Scientist: The target is the ParE-like toxin domain of a bacterial type II toxin-antitoxin system, and its sequence is: MSYKDSYHPRVKSDLKKIDIGAAREIHDIHVEIILKNPYVPEELYGDLKGVRSYHFKKNKVDYRIAYSINDNEKVIYFLMIGKRENFYEILRRRLT
The binder to improve is a nanobody, a single antibody domain of 125 residues, and it starts as: QVQLQESGGGLVQAGGSLRLSCAASGGISSLNNMGWFRQAPGKEREFVAASIWIFGLTYYADSVRGRFTISRDNAKNTVYLEMNSLKPEDTAVYYCAADRRAPRSRVRPLNYDFWGQGTQVTVSS

Predicted structure:
């Protein structure tokens, strides 16, 4: 059984801050990659342990997708989507 | 229980326009994905258009792109399908569909939990 997606309430605003072409690529391609193989992207360290980060580039912009895995419910919880700059600092604030 | 109710179907001449509405009722908190499917006699139900609220995205089947426009009013829990330049090939029962999550494959009916009863659109030549 494949994983289903779920989204932190702030992800909608995250997506509004990026180019619509990048948002479409995230929906059409990158979310699907994550749901198919959620353990492949690197798990973070320290106070972000249990969170994974997926990286991709579009038009020379580096993007990050942070998520956690609820394997019991088969749900991937997307925590934050955005550009590389200050991504993990902002993510820490969101999770505290 | 979520219920979807389509309206706005009818008989129209080729080249004409119709606007379909789909109102959701039953204490909805949020429907992330809302869309339209259609089924002509003797054919399988096919994807027409979808609105993915969290991503701010819309999608269209190739056969309707440029002629149909999906829009959404979340305050009213209503999705619309503006159909222009209608062709006899657009004749079908049109179904509203919805899901609380953003399904990965918006074109597959199995990815939608809630369905309306359908509204008939007939386009005469």
């Amino acid at each position: 059984m494949s994983y289903k997606d779920s989204y932190h309430p702030r992800v909608k605003s995250d997506l509004k801050k990026i180019d619509i072409g990048a948002a479409r690529e995230i929906h059409d391609i990158h979310v699907e990659i994550i749901l198919k193989n959620p353990y492949v992207p690197e798990e973070l360290y320290g106070d972000l342990k249990g969170v994974r980060s997926y990286h991709f580039k579009k038009n020379k912009v580096d993007y990050r997708i942070a998520y956690s895995i609820n394997d019991n419910e088969k749900v991937i919880y997307f925590l934050m989507i955005g550009k590389r700059e200050n991504f993990y600092e902002i993510l820490r604030r969101r999770l505290t | 229980q979520v219920q979807l109710q389509e309206s706005g179907g009818g008989l129209v001449q080729a080249g004409g326009s119709l606007r379909l509405s789909c109102a959701a009722s039953g204490g909805i908190s949020s429907l992330n994905n809302m869309g339209w499917f259609r089924q002509a006699p003797g054919k399988e139900r096919e994807f027409v258009a979808a609105s993915i609220w969290i991503f701010g995205l819309t999608y269209y089947a190739d056969s309707v792109r440029g002629r149909f426009t999906i829009s959404r009013d979340n305050a009213k829990n209503t999705v619309y399908l503006e159909m222009n330049s209608l062709k006899p090939e657009d004749t079908a029962v049109y179904y509203c569909a919805a899901d609380r999550r953003a399904p990965r494959s918006r074109v597959r009916p199995l990815n939608y939990d809630f369905w309306g009863q359908g509204t008939q659109v007939t386009v005469s030549s």
Where do the two meet?

Colleague: On the target, mostly along helices running from Val11 to Leu35, plus a strand and loop stretch from Ser2 to Tyr7. The site mixes greasy residues (Leu15, Ile20, Ile26, Val31) with charged ones (Lys12, Asp28, Glu32). The binder reaches it with two loops, CDR2 and CDR3. In CDR2, Phe55 sits among the target's Tyr7, Leu15, Ile26 and His27, flanked by Ile52, Trp53, Ile54, Leu57, Thr58 and Tyr59. In CDR3, Arg104 pairs with Glu32 and Arg106 with Asp28. Residues are numbered straight along each chain, not by an antibody scheme. The structures and binding effects we discuss are all computed; none has been measured.

Scientist: Take the starting design as the template. Does isoleucine 54 to glutamine in CDR2 compromise predicted binding relative to it?

Colleague: Yes, predicted binding is worse, so the template stays. Ile54 rests against the target's Tyr7 and Lys12, whereas Gln54 can't be placed with confidence. Probably a polar amide is a poor substitute for a greasy side chain beside Tyr7.

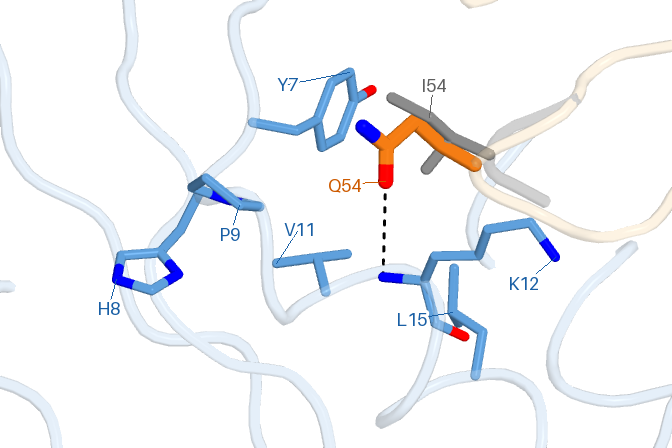
Isoleucine 54 to glutamine, with the old side chain gray, the new one orange and target residues including Tyr7, Val11, Lys12 and Leu15 blue. Dashes in these pictures mark polar contacts in a single prediction; the description keeps to bonds found in a majority of the models.

Scientist: Summarise the predicted binding consequence of the arginine 106 to serine variant, in CDR3.

Colleague: Binding is predicted to be about unaltered, and the template is kept. The substitution gives up a salt bridge to the target's Asp28, and Ser106 makes no steady contact of its own. Nearby, the binder's Ala102 now touches Tyr7, which may offset some of the loss. The salt bridge seems to contribute little overall.

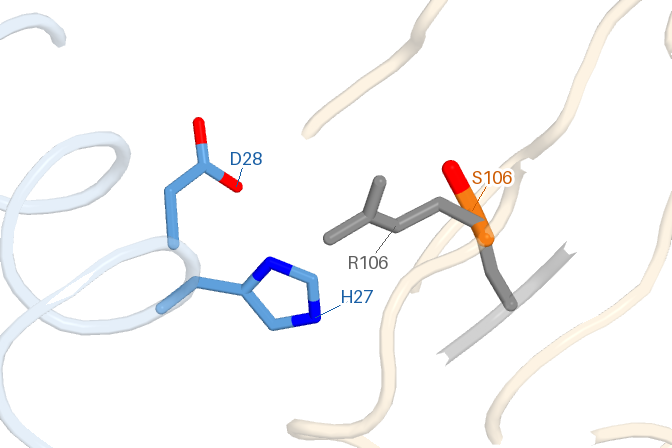
Arginine 106 to serine, shown with the target's His27 and Asp28.

Scientist: Next, three substitutions together: glycine 56 to leucine, tyrosine 59 to glutamate and arginine 106 to phenylalanine. Do they compromise recognition of the target?

Colleague: Yes, recognition is predicted to suffer, and the template stands. Gly56 only grazes Ile20, but Tyr59 hydrogen-bonds to and packs against His27 and Asp28, and Arg106 pairs with Asp28. None of the three new side chains is placed confidently. One likely problem is Glu59, which would bring negative charge towards Asp28, though the trio can't be untangled.

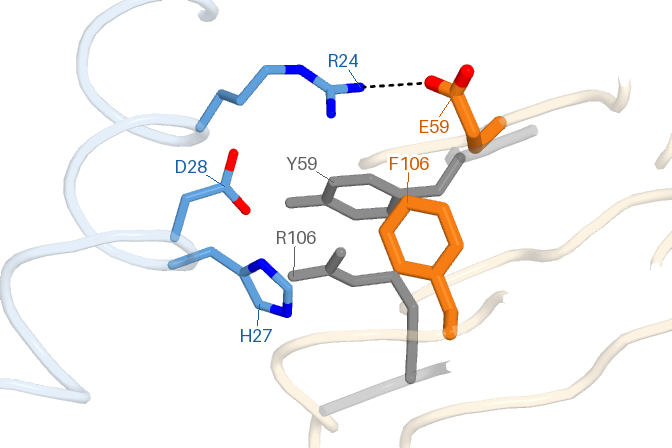
Tyrosine 59 to glutamate and arginine 106 to phenylalanine, shown with the target's Arg24, His27 and Asp28.

Scientist: Is the phenylalanine 55 to tyrosine variant worth synthesizing if my goal is tighter predicted binding?

Colleague: No, it's predicted to bind far worse, so the template is unchanged. Phe55 is in contact with Tyr7, Leu15, Ile26 and His27, and the model can't settle where Tyr55 goes. The added hydroxyl may sit badly in such a greasy spot, but with no reliable pose that is only a guess.

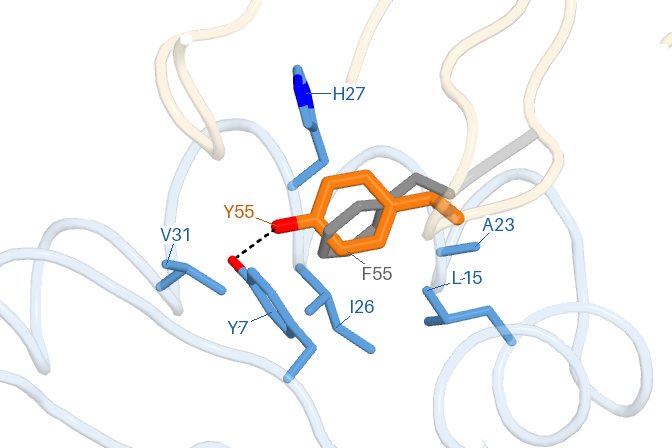
Phenylalanine 55 to tyrosine, shown with target residues including Tyr7, Leu15, Ile26 and His27.

Scientist: Explain what isoleucine 54 to valine does to the predicted binding of the binder.

Colleague: It should leave binding about the same, and the template keeps its isoleucine. Val54 still packs against the target's Tyr7 but loses touch with Lys12. Valine is slightly smaller yet equally greasy, which probably explains why it is tolerated where glutamine isn't.

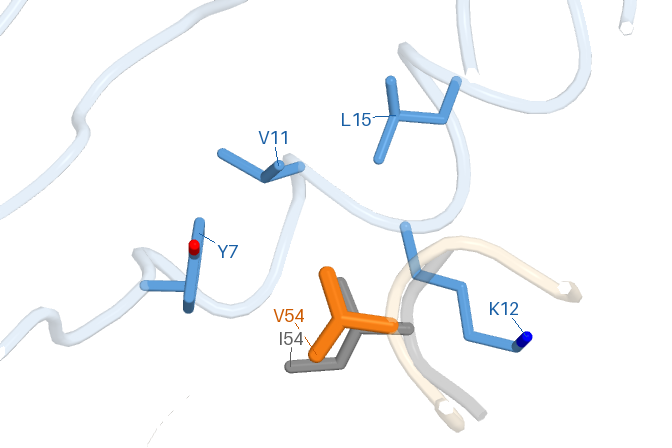
Isoleucine 54 to valine, shown with the target's Tyr7, Val11, Lys12 and Leu15.

Scientist: Does tryptophan 53 to aspartate compromise predicted binding relative to the template?

Colleague: No, it's predicted to roughly match it, so the template isn't replaced. Trp53 lies against the target's Lys12 and hydrogen-bonds to it through its backbone. Asp53 gives up both contacts for a salt bridge with the same lysine. Opposite charges attract, and that plausibly pays for the lost packing.

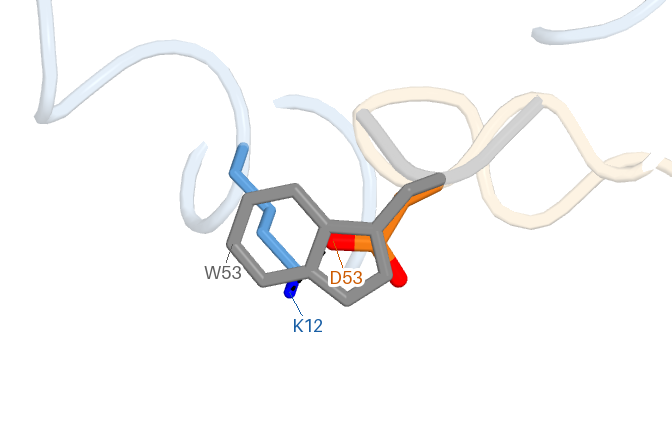
Tryptophan 53 to aspartate, shown with the target's Lys12.

Scientist: Summarise the predicted binding consequence of the arginine 104 to proline variant.

Colleague: Enhanced binding, by prediction, and this variant becomes the template. Arg104 forms a salt bridge with Glu32 and packs on it and Leu35. Pro104 drops the salt bridge and packs on Val31 and Glu32. Other binder residues gain contacts too: Ile54 with Val11, Arg101 with Asp5, and the backbone of Ala102 with His27. A compact, nonpolar side chain probably suits Val31 better than a long charged one.

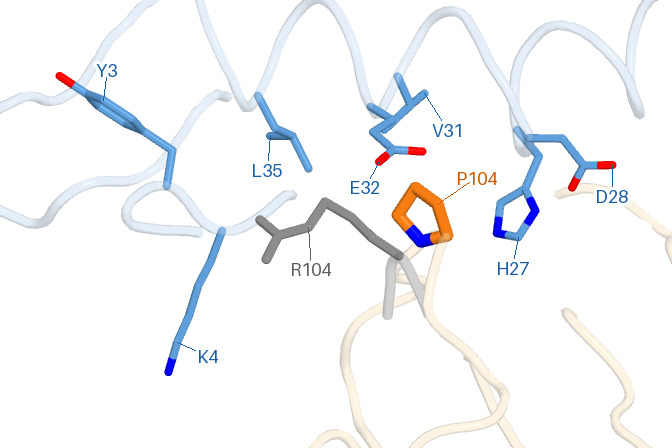
Arginine 104 to proline, shown with target residues including His27, Val31, Glu32 and Leu35.

Scientist: With Pro104 in place, does alanine 102 to tyrosine compromise recognition of the target?

Colleague: Yes, recognition is predicted to be far poorer, and the template holds. Ala102 hydrogen-bonds through its backbone to Asp5 and His27; Tyr102 merely brushes Asp5. Contacts also vanish around it: Ile54 with Val11, Arg101 with Asp5, and Pro104 with Glu32. The likely reason is bulk, with a large ring disturbing a closely fitted part of CDR3.

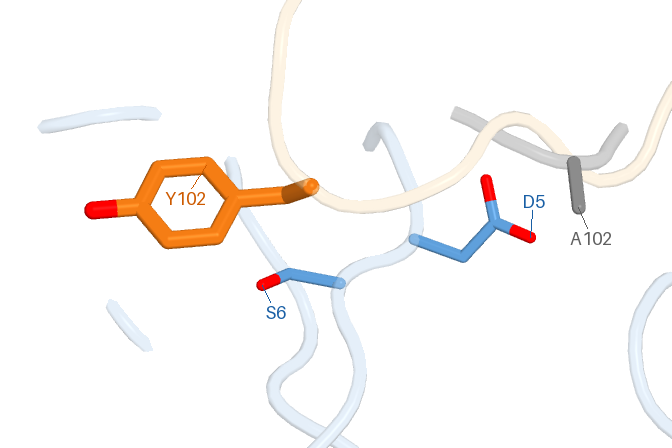
Alanine 102 to tyrosine, with the old binder laid onto the new pose, shown with the target's Asp5 and Ser6.

Scientist: Is the phenylalanine 55 to leucine variant worth synthesizing if I want predicted binding to tighten?

Colleague: No, it's predicted to bind far worse, so the template remains. Phe55 has its full set of neighbours, Tyr7, Leu15, Ile26 and His27, while Leu55 has no dependable position. Leucine is greasy too, so greasiness alone doesn't appear to be enough here; the flat aromatic ring seems to matter.

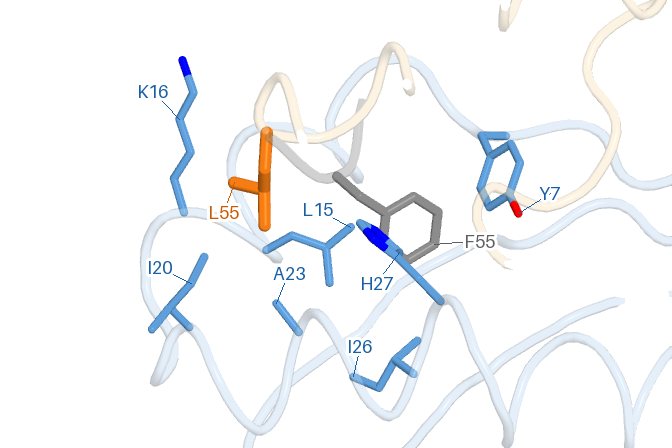
Phenylalanine 55 to leucine, shown with target residues including Tyr7, Leu15, Ile26 and His27.

Scientist: And explain what phenylalanine 55 to glutamate does to the predicted binding of the binder.

Colleague: It's expected to impair binding severely, and the template is retained. The same four target contacts are at stake, and Glu55 isn't confidently placed near any of them. A negative charge is presumably costly to bury beside Leu15 and Ile26.

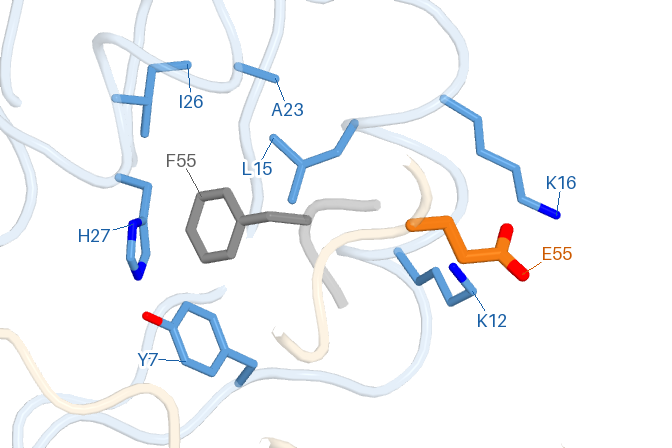
Phenylalanine 55 to glutamate, with the variant laid onto the earlier design's pose, shown with target residues including Tyr7, Leu15, Ile26 and His27.

Scientist: Another trio, all in CDR2: isoleucine 52 to asparagine, isoleucine 54 to tryptophan and threonine 58 to tryptophan. Do they compromise predicted binding relative to the template?

Colleague: Yes, heavily, according to the prediction, so the template stays put. Ile52 packs on His27, Ile54 on Tyr7, Val11 and Lys12, and Thr58 hydrogen-bonds to Arg24 through its backbone. All three replacements lack a trustworthy pose. Two bulky tryptophans may be too much for this loop, but the prediction doesn't say which substitution does the damage.

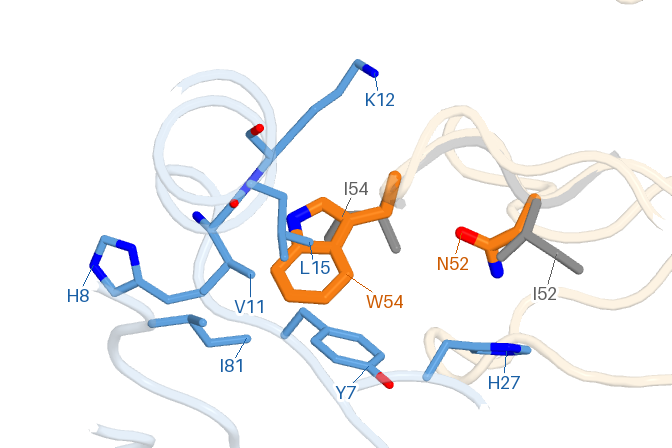
Isoleucine 54 to tryptophan and isoleucine 52 to asparagine, with the variant laid onto the earlier design's pose, shown with target residues including Tyr7, Val11, Lys12 and His27.

Scientist: Back to CDR3. Summarise the predicted binding consequence of the arginine 101 to threonine variant.

Colleague: Binding is predicted to improve, and Thr101 enters the template. Arg101 packs on Lys4 and Asp5 and hydrogen-bonds to Asp5's backbone; Thr101 keeps only the packing on Lys4. On contacts alone that looks like a loss. One plausible benefit is removing a positive charge from beside Lys4.

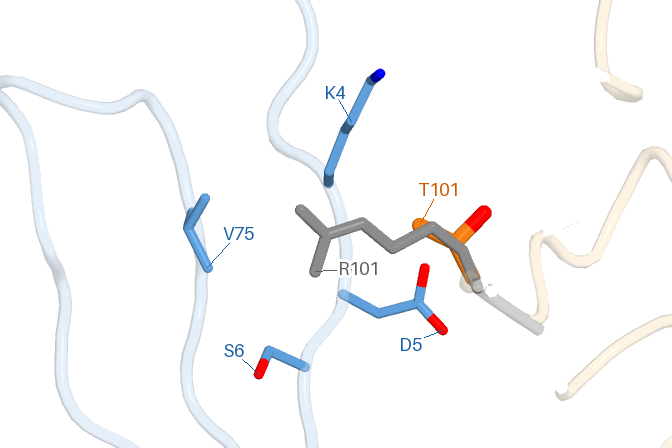
Arginine 101 to threonine, shown with the target's Lys4, Asp5, Ser6 and Val75.

Scientist: Now tryptophan 53 to aspartate again, together with glycine 56 to phenylalanine and proline 109 to threonine. Does that compromise recognition of the target?

Colleague: No, recognition is predicted to improve, and all three substitutions join the template. Asp53 again exchanges its predecessor's contacts for a salt bridge with Lys12. Phe56 packs on Lys12, Leu15 and Lys16, where Gly56 barely reached Ile20. Residue 109 has no steady contact before or after. Pro104 also gains His27 and Asp28, while Arg106 loses its salt bridge with Asp28. The new greasy surface of Phe56 is a likely contributor, but the three aren't separated here.

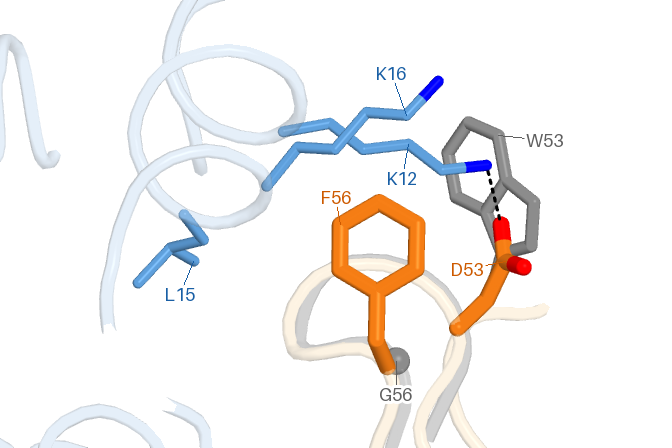
Glycine 56 to phenylalanine and tryptophan 53 to aspartate, shown with the target's Lys12, Leu15 and Lys16.

Scientist: Is the alanine 102 to valine variant worth synthesizing if my goal is tighter predicted binding?

Colleague: Likely yes: it's predicted to bind better, and it becomes the template. Val102 itself only skims Asp5, just as Ala102 does. The changes are next door: Thr101 now packs on Tyr7 and Ser105 on Glu32, while Pro104 lets go of Asp28. Valine is far smaller than tyrosine, so the loop can probably accommodate it.

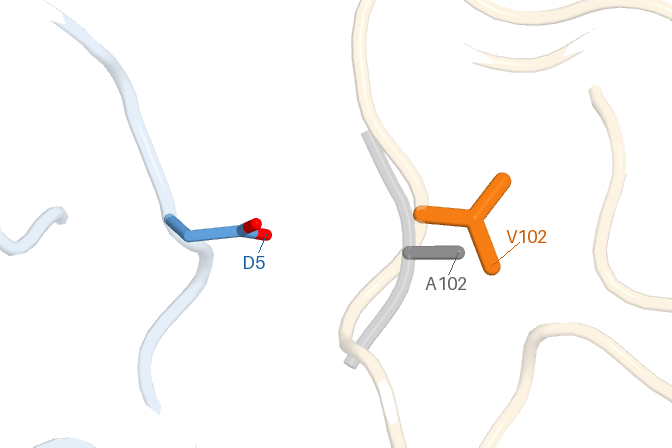
Alanine 102 to valine, shown with the target's Asp5.

Scientist: Explain what phenylalanine 55 to tyrosine does to predicted binding in this new template.

Colleague: Here it's predicted to leave binding about unchanged, so Phe55 stays. Tyr55 now has a clear pose: it packs on Tyr7, Leu15 and His27 and hydrogen-bonds to Tyr7, but loses Ile26. The new polar contact may balance the lost greasy one. Why the same substitution fared so badly in the starting design isn't something the contacts explain.

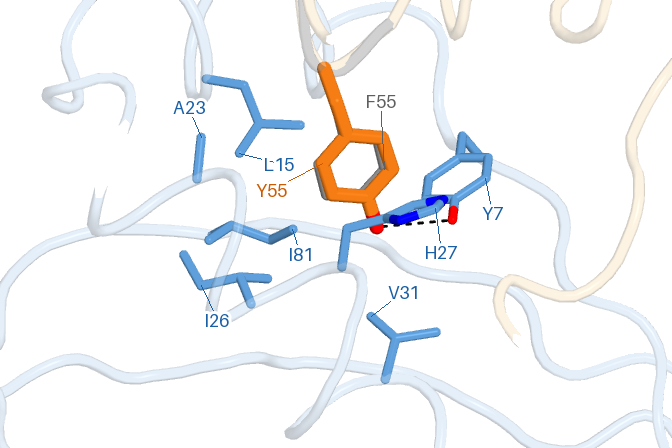
Phenylalanine 55 to tyrosine in the later template, shown with target residues including Tyr7, Leu15, Ile26 and His27.

Scientist: Does combining isoleucine 52 to histidine, leucine 57 to glutamine and tyrosine 59 to isoleucine compromise predicted binding relative to the template?

Colleague: Yes, by a wide margin in the prediction, and the template is untouched. Ile52 packs on His27, Leu57 on Ile20, Arg24 and His27, and Tyr59 both packs on and hydrogen-bonds to His27 and Asp28. None of the replacements is confidently positioned. Isoleucine can't supply tyrosine's hydrogen bonds, and glutamine is a poor greasy partner for Ile20, though their shares of the loss are unknown.

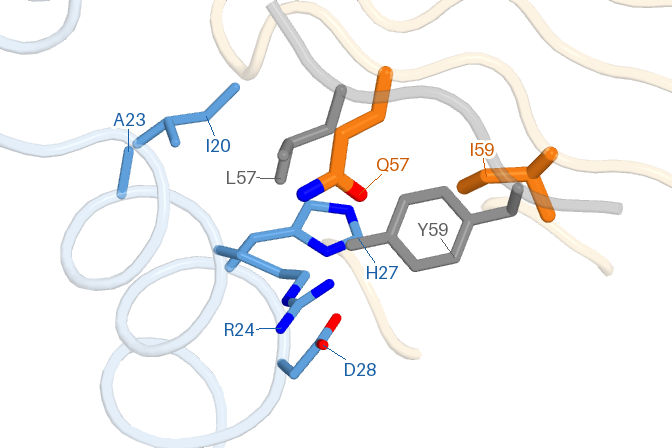
Leucine 57 to glutamine and tyrosine 59 to isoleucine, shown with target residues including Ile20, Arg24, His27 and Asp28.

Scientist: Summarise the predicted binding consequence of the serine 105 to lysine variant.

Colleague: Roughly unaltered binding is predicted, so the template keeps Ser105. Both residues pack on Glu32 and hydrogen-bond to it through the backbone; lysine only loses the extra side-chain hydrogen bond. The contacts that persist probably carry most of the value.

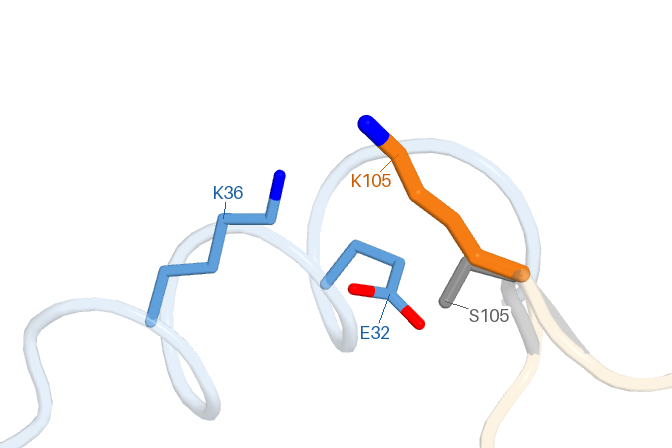
Serine 105 to lysine, shown with the target's Glu32 and Lys36.

Scientist: Does the combination of aspartate 53 to asparagine, tyrosine 59 to methionine and threonine 101 to serine compromise recognition of the target?

Colleague: Yes, recognition is predicted to be worse, and the template survives. Asn53 has a hydrogen bond to Lys12 in place of a salt bridge, and Met59 only grazes His27 and Asp28. Ser101 still bonds to Asp5 and adds a backbone hydrogen bond to Lys4, but loses Tyr7. The binder's Asp113 also gains a salt bridge with Lys4, evidently not enough to compensate. Methionine's lack of tyrosine's hydrogen bonds is a probable factor, not an isolated one.

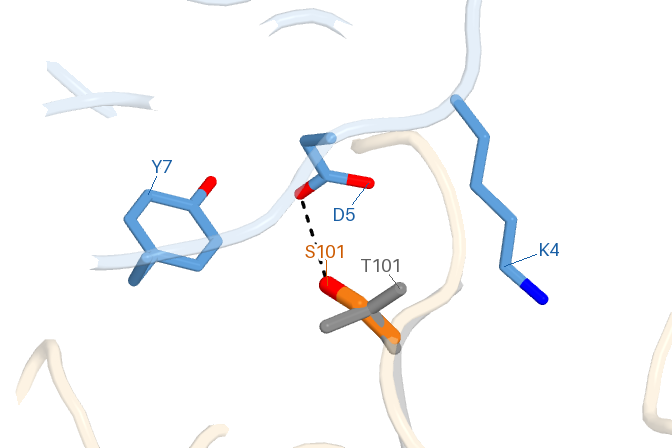
Threonine 101 to serine, shown with the target's Lys4, Asp5 and Tyr7.

Scientist: So which design comes out on top?

Colleague: The template from alanine 102 to valine, predicted to bind far better than the starting design. It carries Asp53, Phe56, Thr101, Val102, Pro104 and Thr109, and its full sequence is: QVQLQESGGGLVQAGGSLRLSCAASGGISSLNNMGWFRQAPGKEREFVAASIDIFFLTYYADSVRGRFTISRDNAKNTVYLEMNSLKPEDTAVYYCAADRTVPPSRVRTLNYDFWGQGTQVTVSS

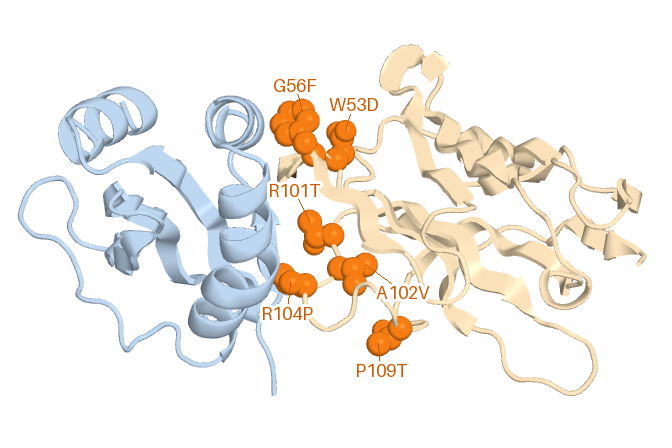
The whole final complex, with the target pale blue, the binder pale orange and the side chains that differ from the start as orange spheres.

Scientist: What does this target want from a binder, then?

Colleague: The predictions favor a greasy CDR2 centred on an aromatic residue at 55, against Tyr7, Leu15, Ile26 and His27. Phenylalanine is the safe choice, tyrosine depends on the rest of the design, and leucine or glutamate should be avoided. Position 54 favors isoleucine or valine over glutamine. At 53, aspartate can pair with Lys12, though tryptophan is predicted to do about as well in the starting design. Phenylalanine at 56 looks useful over Lys12, Leu15 and Lys16, but it was only tested in company.

Keeping Ile52, Leu57, Thr58 and Tyr59 also looks prudent. Every variant that changes any of them is predicted to be worse, though always in combination, so no single position is proven essential.

In CDR3, the predictions favor compact side chains: threonine over arginine at 101, valine over alanine at 102 with tyrosine avoided, and proline over arginine at 104. Position 105 accepts serine or lysine beside Glu32. The broader caution is not to chase every charge pair: the salt bridges from Arg104 and Arg106 can both go without a predicted penalty.